# Fitting a minibinder to a Pseudoalteromonas glutathione S-transferase

The site on this glutathione S-transferase from Pseudoalteromonas poses a mixed chemical problem. Aromatic and aliphatic side chains on its helices offer surface to bury, but charged and polar groups lie among them and cost energy to strip of water. A 66-residue minibinder has to accommodate both, mainly with its second and third helices.

Target sequence: MHLCEKHPEGQLIPTSQRATFYQWLFYLTTTVQPELMLYFYPEKYQLSPKNNKTMSQVAEQRVGDMFALIDKQLATHTYLVGEQLTLCDYYLFMLAHWASGFNTAPKDYVNLGRFMRLMAQHKVVKRVCEIEQTDLSYYN

Starting binder: GRRLRERAERLKEELIRKSPPGDRHLRFSAELFLEILDEPDDDSDDAELAFAVAERSTGRVLSVAQ

Here is the predicted structure of the unmutated complex.
Amino acid sequence: MHLCEKHPEGQLIPTSQRATFYQWLFYLTTTVQPELMLYFYPEKYQLSPKNNKTMSQVAEQRVGDMFALIDKQLATHTYLVGEQLTLCDYYLFMLAHWASGFNTAPKDYVNLGRFMRLMAQHKVVKRVCEIEQTDLSYYN
Amino acid sequence: GRRLRERAERLKEELIRKSPPGDRHLRFSAELFLEILDEPDDDSDDAELAFAVAERSTGRVLSVAQ
């Protein structure tokens, strides 16, 4: 019988489910983040500025669909990969935090909102919010 | 990790210098990467992956936002 010792605040790569971990990490880095960049900086992606608001609205809808997918994953998992906090979770929190101004914000989803509140209690996130003067009560 | 954290601090400085003022979501990200890198040892796979992700994320931002 092996006793499993866990060090959640220092471990970023999971001990199991590594293929799932990299799949989610790549999804966040190569799909979710680029669409958020389009949402914030539509003028950098096109020749005609008259379409900037429409492109930002389309990007918001696409990211919303990605958050719905993530919300479904979190319905049966504490964290994005499973029950172990990983780098994916910090990255997800970061990107979801960027989207706080969305018409349907991440905190307002059933499972993603629970995840955001859970991560807001983590010591790493608390320290960042303290340094950047981000009001943690937003995630109450 | 002291070595990777110092490199990440230079990434943060570059991001702040080259990004539009008032883009607070970018500052939040830079600070988050610094705090993530504070936990693992410099030689660990965890620290190297976290730095590689921070560097790629920052590069993507700089390629667009500046």
């Amino acid at each position: 019988m092996h006793l499993c010792e866990k060090h959640p605040e220092g471990q970023l790569i999971p001990t199991s489910q590594r293929a799932t971990f990299y799949q989610w990490l790549f999804y966040l880095t190569t799909t979710v983040q680029p669409e958020l960049m389009l949402y914030f900086y539509p003028e950098k992606y096109q020749l005609s500025p008259k379409n900037n608001k429409t492109m930002s609205q389309v990007a918001e809808q696409r990211v919303g669909d990605m958050f719905a997918l993530i919300d479904k994953q979190l319905a049966t998992h504490t964290y994005l990969v499973g029950e172990q906090l990983t780098l994916c979770d910090y990255y997800l929190f970061m990107l979801a935090h960027w989207a706080s101004g969305f018409n349907t914000a991440p905190k307002d989803y059933v499972n993603l909102g629970r995840f955001m509140r859970l991560m807001a209690q983590h010591k790493v996130v608390k320290r960042v919010c303290e340094i950047e003067q981000t009001d943690l009560s937003y995630y109450n | 990790g002291r070595r990777l954290r110092e490199r990440a601090e230079r990434l943060k400085e570059e991001l702040i210098r080259k990004s539009p003022p008032g883009d607070r979501h970018l500052r939040f990200s830079a600070e988050l990467f610094l705090e993530i890198l504070d936990e693992p040892d410099d030689d660990s796979d965890d620290a190297e992956l976290a730095f590689a992700v921070a560097e790629r994320s920052t590069g993507r931002v700089l390629s667009v936002a500046q």

All structures here are computed, and effects on binding are inferred from those models rather than measured. Substitutions are always in the binder, and the residues they contact belong to the target.

## Phe28→Val/Glu35→Asn/Pro40→Thr

Phe28 nestles among the target's Phe93, His97, Val128 and Cys129, Glu35 pairs with Arg127, and Pro40 touches Leu12. In this candidate, predicted recognition of the target is far poorer. No reliable pose emerges, so losing the ring's bulk and the salt bridge is only a plausible explanation.

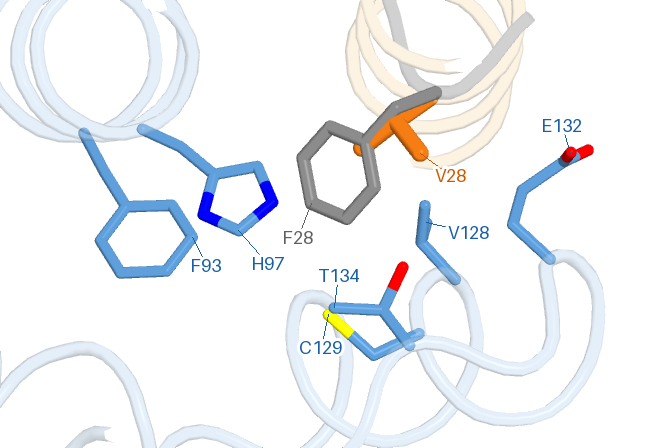
Phe28→Val near Phe93, His97, Val128 and Cys129, with the old side chain gray, the new one orange and target residues blue. Dashes in these pictures mark polar contacts in a single prediction; some don't hold up in repeat predictions, and the text doesn't count them.

## Arg27→Thr/Arg56→His/Arg60→Met

Arg27 forms a salt bridge with Glu132, Arg56 has no lasting partner, and Arg60 lies against Gln33 and Pro34. This candidate gains predicted affinity and becomes the best design so far. Thr27 hydrogen-bonds to Glu132, His56 reaches Thr29, and Met60 retains the arginine's contacts. Neutral side chains may be cheaper to bury here, though no single substitution can take the credit.

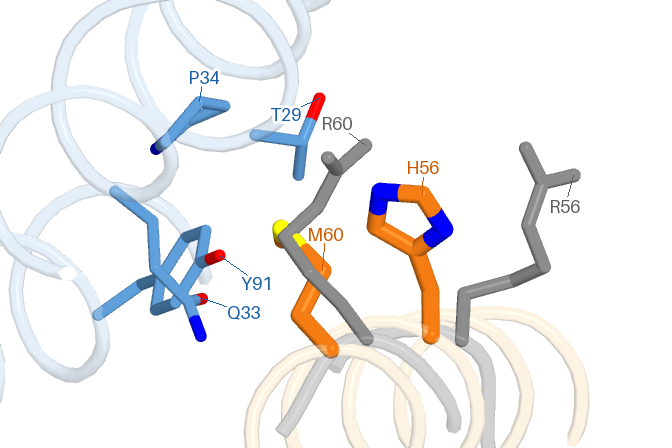
Arg60→Met and Arg56→His beside the target's Thr29, Gln33 and Pro34.

## Asp45→Glu/Val64→Ala

Asp45 only grazes Ile13, while Val64 rests on Tyr41 and Lys44. Relative to the best design so far, the modelled association hardly changes, and neither substitution is kept. Glu45 meets Ile13 and pairs with Arg18, while Ala64 retains only Tyr41, so gain and loss may cancel.

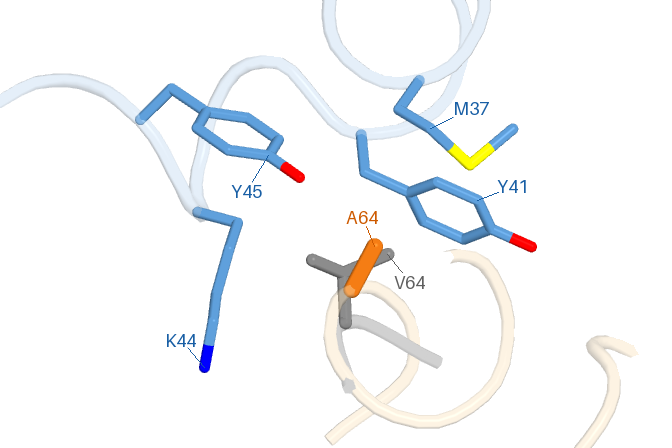
Val64→Ala beside the target's Met37, Tyr41, Lys44 and Tyr45.

## Glu31→Val/Ser57→Arg

Glu31 lies against Val128, Ile131 and the like-charged Glu132. Ser57 hydrogen-bonds to Gln33 and touches Tyr91. There is reason to expect much weaker binding from this pair. Val31 keeps the same neighbours without the repulsion, but Arg57 trades the serine's hydrogen bonds for one to the Thr29 backbone. The binder's Leu49 also loses Phe21 and Leu25, suggesting that the long arginine unseats helix 3.

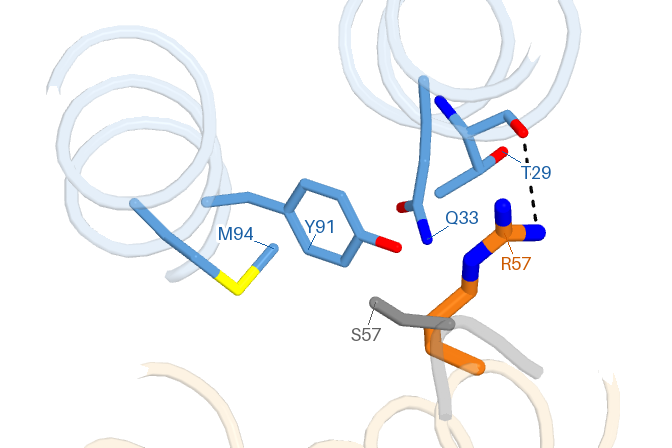
Ser57→Arg among the target's Thr29, Gln33 and Tyr91.

## Glu31→Asn/Ile36→Leu/Val64→Ala

Glu31 is still next to Glu132, Ile36 touches Leu12 and Tyr90, and Val64 meets Tyr41 and Lys44. Computed affinity falls far below that of the best design so far. Asn31 hydrogen-bonds to Glu132, Leu36 adds Val124, and Ala64 touches Tyr41 and Tyr45. These contacts do not explain the drop, although the binder's Phe33 does lose Tyr91.

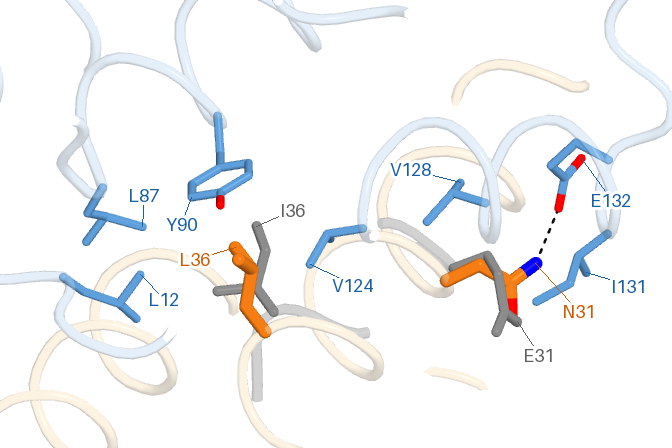
Ile36→Leu and Glu31→Asn with the target's Leu12, Tyr90, Val124 and Glu132.

## Glu31→Asn/Ala65→Leu

Glu31 again starts beside Glu132, and Ala65 just brushes Tyr41. With these substitutions the binder is predicted to bind more strongly, making it the best design so far. Asn31 turns a repulsion into a hydrogen bond, while Leu65 covers Tyr41 and bonds to Lys44 through its backbone. The binder's Arg24 also pairs with Glu132, and its His25 bonds to Tyr41 and Trp98. Either substitution could be responsible, but Asn31 alone seems unlikely to explain the previous candidate's drop.

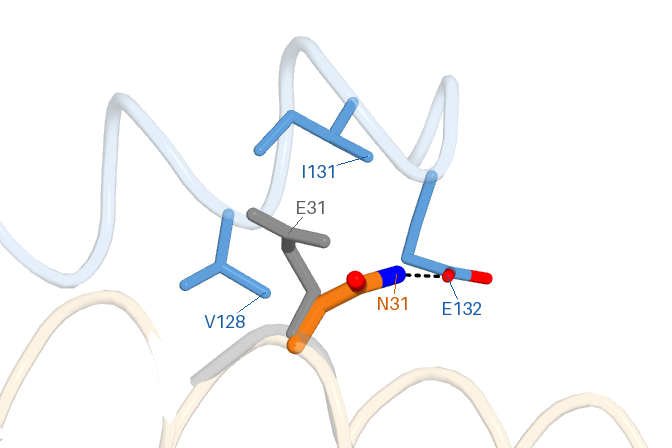
Glu31→Asn beside the target's Val128, Ile131 and Glu132.

## Arg24→Val/Leu32→Ala/Phe33→Tyr

Arg24 pairs with Glu132, Leu32 spans Met94 and Val128, and Phe33 lies on Tyr91 and Met94. Modelled recognition is much poorer in this candidate, which is dropped. Val24 has no stable contact, Ala32 loses Met94, and Tyr33 exchanges Tyr91 for Leu87. Shrinking a side chain and adding a hydroxyl probably suit this hydrophobic centre badly.

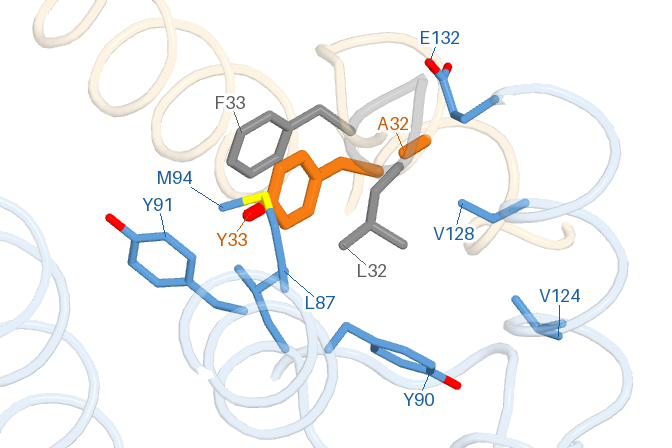
Leu32→Ala and Phe33→Tyr near the target's Leu87, Tyr91, Met94 and Val128.

## His25→Trp/Phe28→Tyr/Val53→Tyr

His25 touches Phe40 and bonds to Tyr41 and Trp98. Phe28 sits by Phe93, His97 and Cys129, and Val53 meets Leu25, Leu87 and Tyr91. This candidate loses a great deal of predicted affinity. The pose shifts: Trp25 gives up Tyr41, Tyr28 leaves those neighbours, and Tyr53 turns toward Phe26 and Thr29. Together the larger side chains seem to overfill the interface.

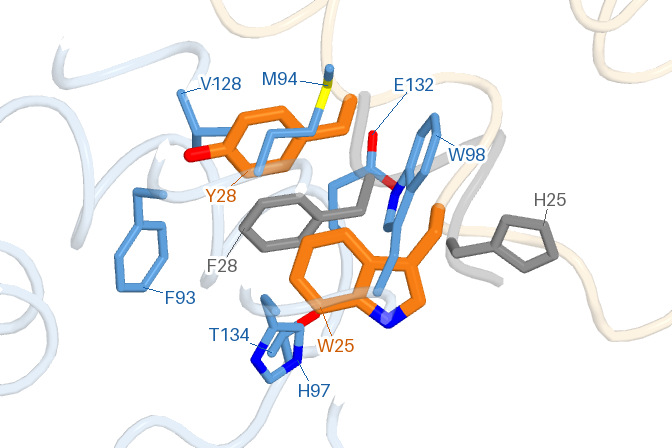
Phe28→Tyr and His25→Trp near the target's Phe93, Met94, His97 and Trp98.

## Ile36→Met/Pro40→Tyr/Leu65→Phe

Ile36 contacts Leu12, Leu87 and Tyr90, Pro40 sits on Gly10 and Leu12, and Leu65 covers Tyr41. The predicted association stays about level with the best design so far, which stands. Met36 loses Leu12, Tyr40 adds a hydrogen bond to the Gly10 backbone, and Phe65 lies against Tyr41 and Lys44. The rim apparently has room for rings, with no net reward.

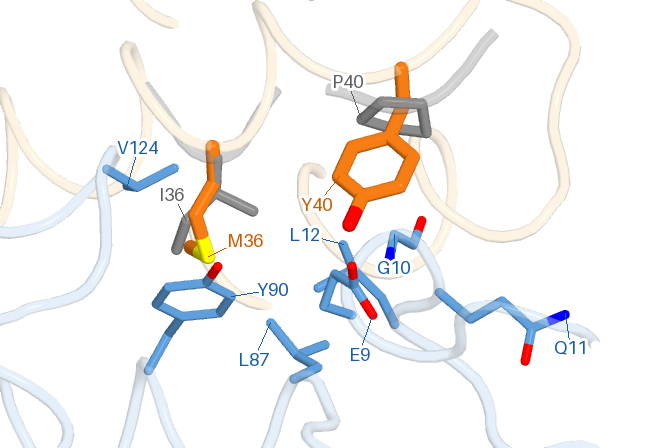
Ile36→Met and Pro40→Tyr near the target's Gly10, Leu12, Leu87 and Tyr90.

## Arg24→Lys/Glu39→Gln

Arg24 pairs with Glu132, while Glu39 bridges to Lys123 and Arg127 but also lies near the acidic Glu9. Binding is expected to be neither stronger nor weaker, so nothing is carried forward. Lys24 scarcely reaches Glu132, and Gln39 keeps only a contact with Val124. The lost salt bridges may be worth little in water, and relief from Glu9 may compensate.

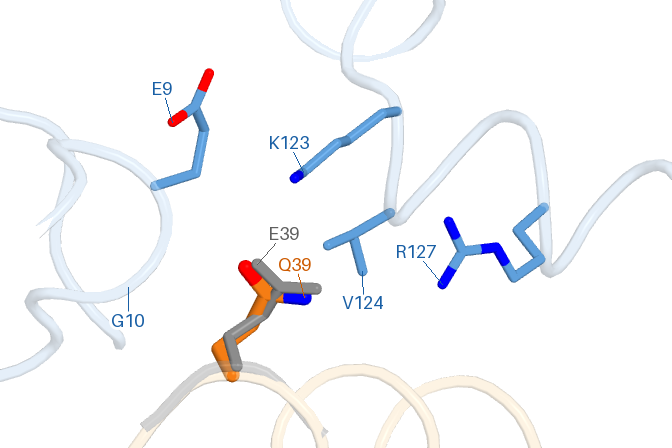
Glu39→Gln among the target's Glu9, Lys123, Val124 and Arg127.

## Leu26→Phe/Asn31→Arg/Glu39→Phe

Leu26 rests on Trp98, Asn31 bonds to Glu132, and Glu39 pairs with Lys123 and Arg127. Computed affinity decreases sharply from the best design so far. Phe26 adds Tyr41, Arg31 forms a salt bridge with Glu132, and Phe39 swings to Gly10 and Leu12. The binder's His25 loses its bond to Tyr41 and its Ile36 loses Leu87, so the added bulk may displace better contacts.

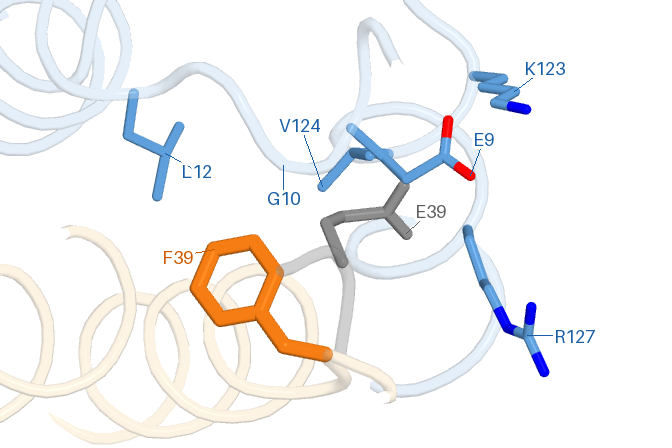
Glu39→Phe near the target's Gly10, Leu12, Lys123 and Arg127.

## Arg24→Tyr/Leu32→Ile

Arg24 engages both the side chain and backbone of Glu132, and Leu32 touches Met94 and Val128. The binder is predicted to bind about as strongly as before, and the pair is not adopted. Tyr24 hardly meets Glu132, further evidence that this salt bridge is dispensable. Ile32 retains only Val128, but perhaps preserves enough hydrophobic volume.

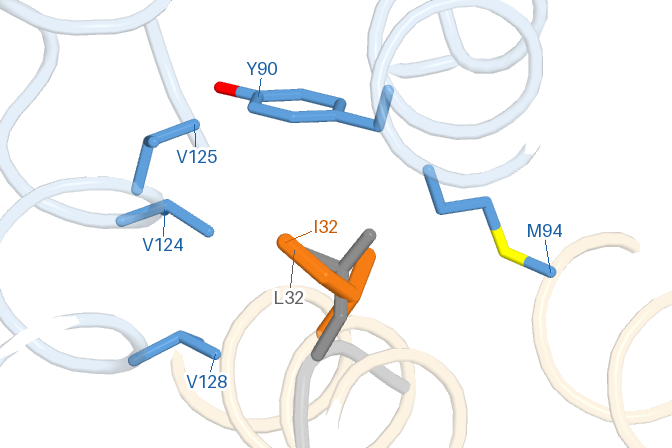
Leu32→Ile beside the target's Tyr90, Met94 and Val128.

## Glu39→Asp/Val64→Ile/Leu65→Tyr

Glu39 reaches Lys123 and Arg127, Val64 sits among Met37, Tyr41, Lys44 and Tyr45, and Leu65 lies on Tyr41. Predicted recognition is far poorer here. Ile64 keeps the valine's neighbours and Tyr65 touches Tyr41 and Lys44, but the shorter Asp39 loses its salt bridges. Unlike glutamine, it leaves an unpaired charge, which may contribute, though the contacts do not settle the cause.

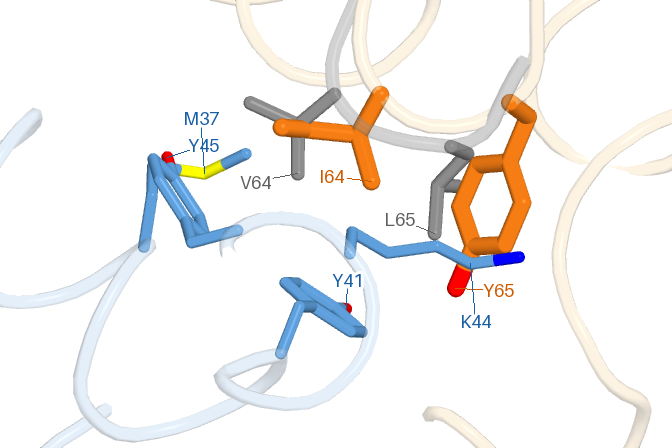
Val64→Ile and Leu65→Tyr beside the target's Met37, Tyr41, Lys44 and Tyr45.

## His25→Phe/Ser29→Trp/Ser57→Asp

All of these residues make hydrogen bonds: His25 to Tyr41 and Trp98, Ser29 to Trp98, and Ser57 to Gln33. The candidate loses much of its modelled affinity. Phe25 merely touches Trp98, and Asp57 bonds to Thr29 and Tyr91 instead. Trp29 occupies Tyr91 and Met94, both of which the binder's Phe33 loses, suggesting crowding on top of the lost hydrogen bonds.

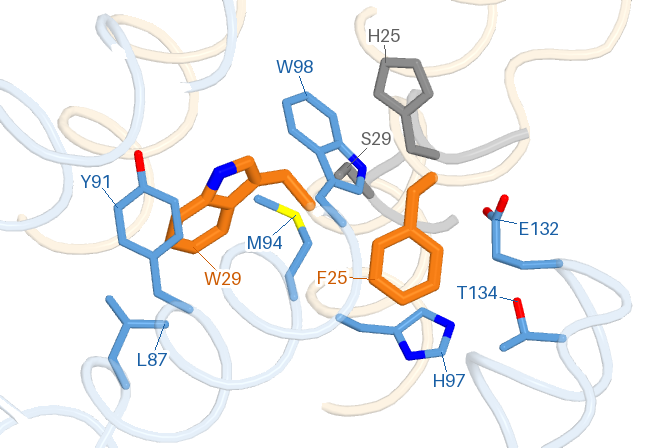
His25→Phe and Ser29→Trp near the target's Tyr91, Met94, His97 and Trp98.

## Ser57→Pro/Met60→Phe

Ser57 bonds to Gln33 and touches Tyr91, and Met60 runs along Gln33, Pro34 and Met37. Against the best design so far, the predicted association weakens greatly. Pro57 touches only Thr29, and Phe60 also loses Gln33. Proline may distort the helix, and every replacement of Ser57 has removed its hydrogen bonds to Gln33, which may be the common problem.

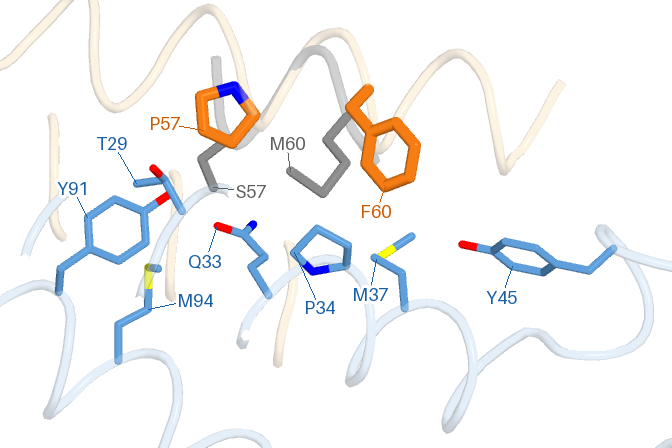
Met60→Phe and Ser57→Pro near the target's Thr29, Gln33, Pro34 and Met37.

## Asn31→Met/Asp45→Leu

Asn31 hydrogen-bonds to Glu132, and Asp45 is at the edge of Ile13. Weaker binding is expected, so the pair is set aside. Met31 lies against Ile131 and Glu132, and Leu45 against Ile13. The target's Glu132 loses both that hydrogen bond and its salt bridge with the binder's Arg24, and the nonpolar contacts probably do not compensate.

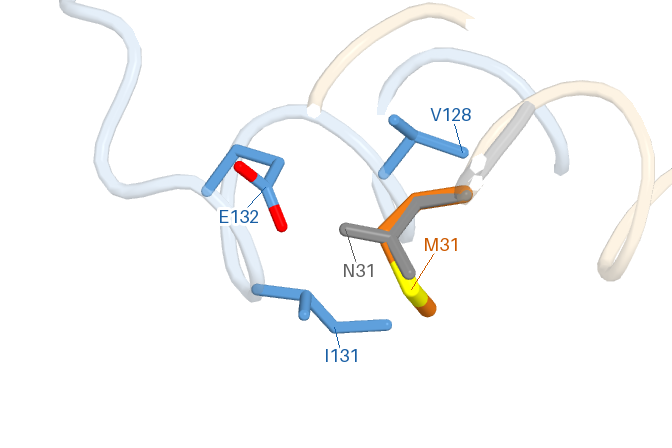
Asn31→Met beside the target's Val128, Ile131 and Glu132.

## Asp46→Ala/Val64→Ala

Asp46 hydrogen-bonds to the backbone of Leu12 and Ile13, and Val64 contacts Met37, Tyr41, Lys44 and Tyr45. Computed affinity drops below that of the best design so far. Ala46 still touches the target's loop but cannot make those bonds, and Ala64 retains only Tyr41. Since Ala64 also appears in a neutral candidate, Ala46 is the likelier cause, although it is not isolated.

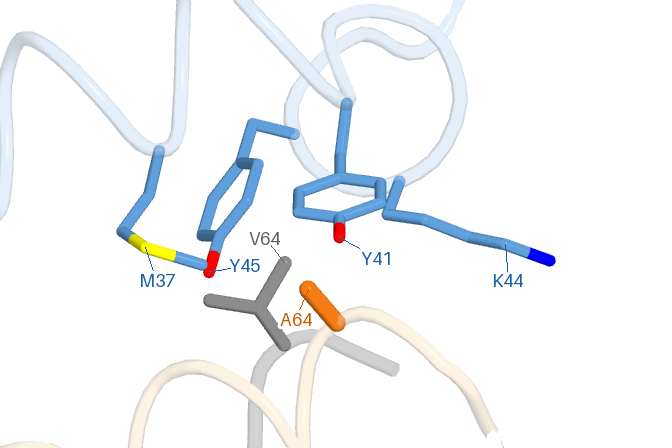
Val64→Ala with the target's Met37, Tyr41, Lys44 and Tyr45.

## Leu32→Pro/Glu35→Tyr/Leu49→Ala

Leu32 spans Met94 and Val128, Glu35 pairs with Arg127, and Leu49 is surrounded by Ile13, Phe21, Tyr22, Leu25 and Leu87. This binder is predicted to bind far more weakly. Pro32 keeps only Met94, Tyr35 leaves Arg127 to bond with Glu132, and Ala49 reaches only Ile13. A strained helix and an emptied pocket are both plausible causes.

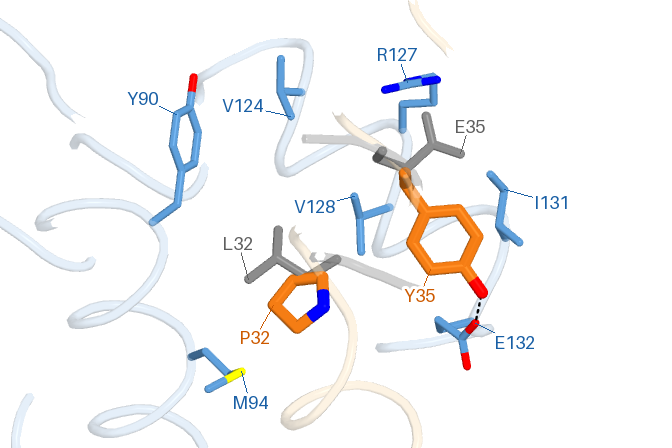
Glu35→Tyr and Leu32→Pro near the target's Met94, Arg127, Val128 and Glu132.

## What this target wants

The best design overall carries Arg27→Thr/Glu31→Asn/Arg56→His/Arg60→Met/Ala65→Leu. Its interface is modelled with confidence, and its predicted binding is far better than that of the starting binder.

Final binder: GRRLRERAERLKEELIRKSPPGDRHLTFSANLFLEILDEPDDDSDDAELAFAVAEHSTGMVLSVLQ

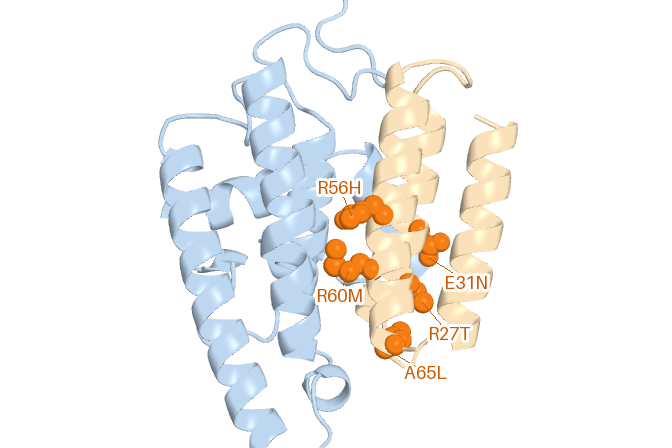
The final complex, with the target pale blue, the binder pale orange and side chains that differ from the start as orange spheres.

The predictions favor a closely fitted hydrophobic centre, though grouped substitutions leave individual contributions uncertain. On the binder, that means Phe28 against the target's Phe93 and His97, Phe33 against Tyr91 and Met94, Leu49 in the pocket by Phe21 and Tyr22, and medium-sized nonpolar side chains at 32, 36 and 53.

Around that centre, they favor compact hydrogen-bonding residues: the binder's His25 and Ser29 toward Trp98, Asp46 toward the Leu12–Ile13 backbone, and Ser57 toward Gln33. Neutral polar residues at 27 and 31 suit the target's Glu132, while His56, Met60, Val64 and Leu65 cover the stretch from its Thr29 to Tyr45. Binder positions 24, 40 and 45 look more forgiving, and 39 appears to accept glutamine.

The predictions argue against prolines within the contact helices, shrinking buried side chains, and forcing large ones into snug positions such as 25, 29, 53 and 57. An extra salt bridge or ring is no assurance of better predicted binding.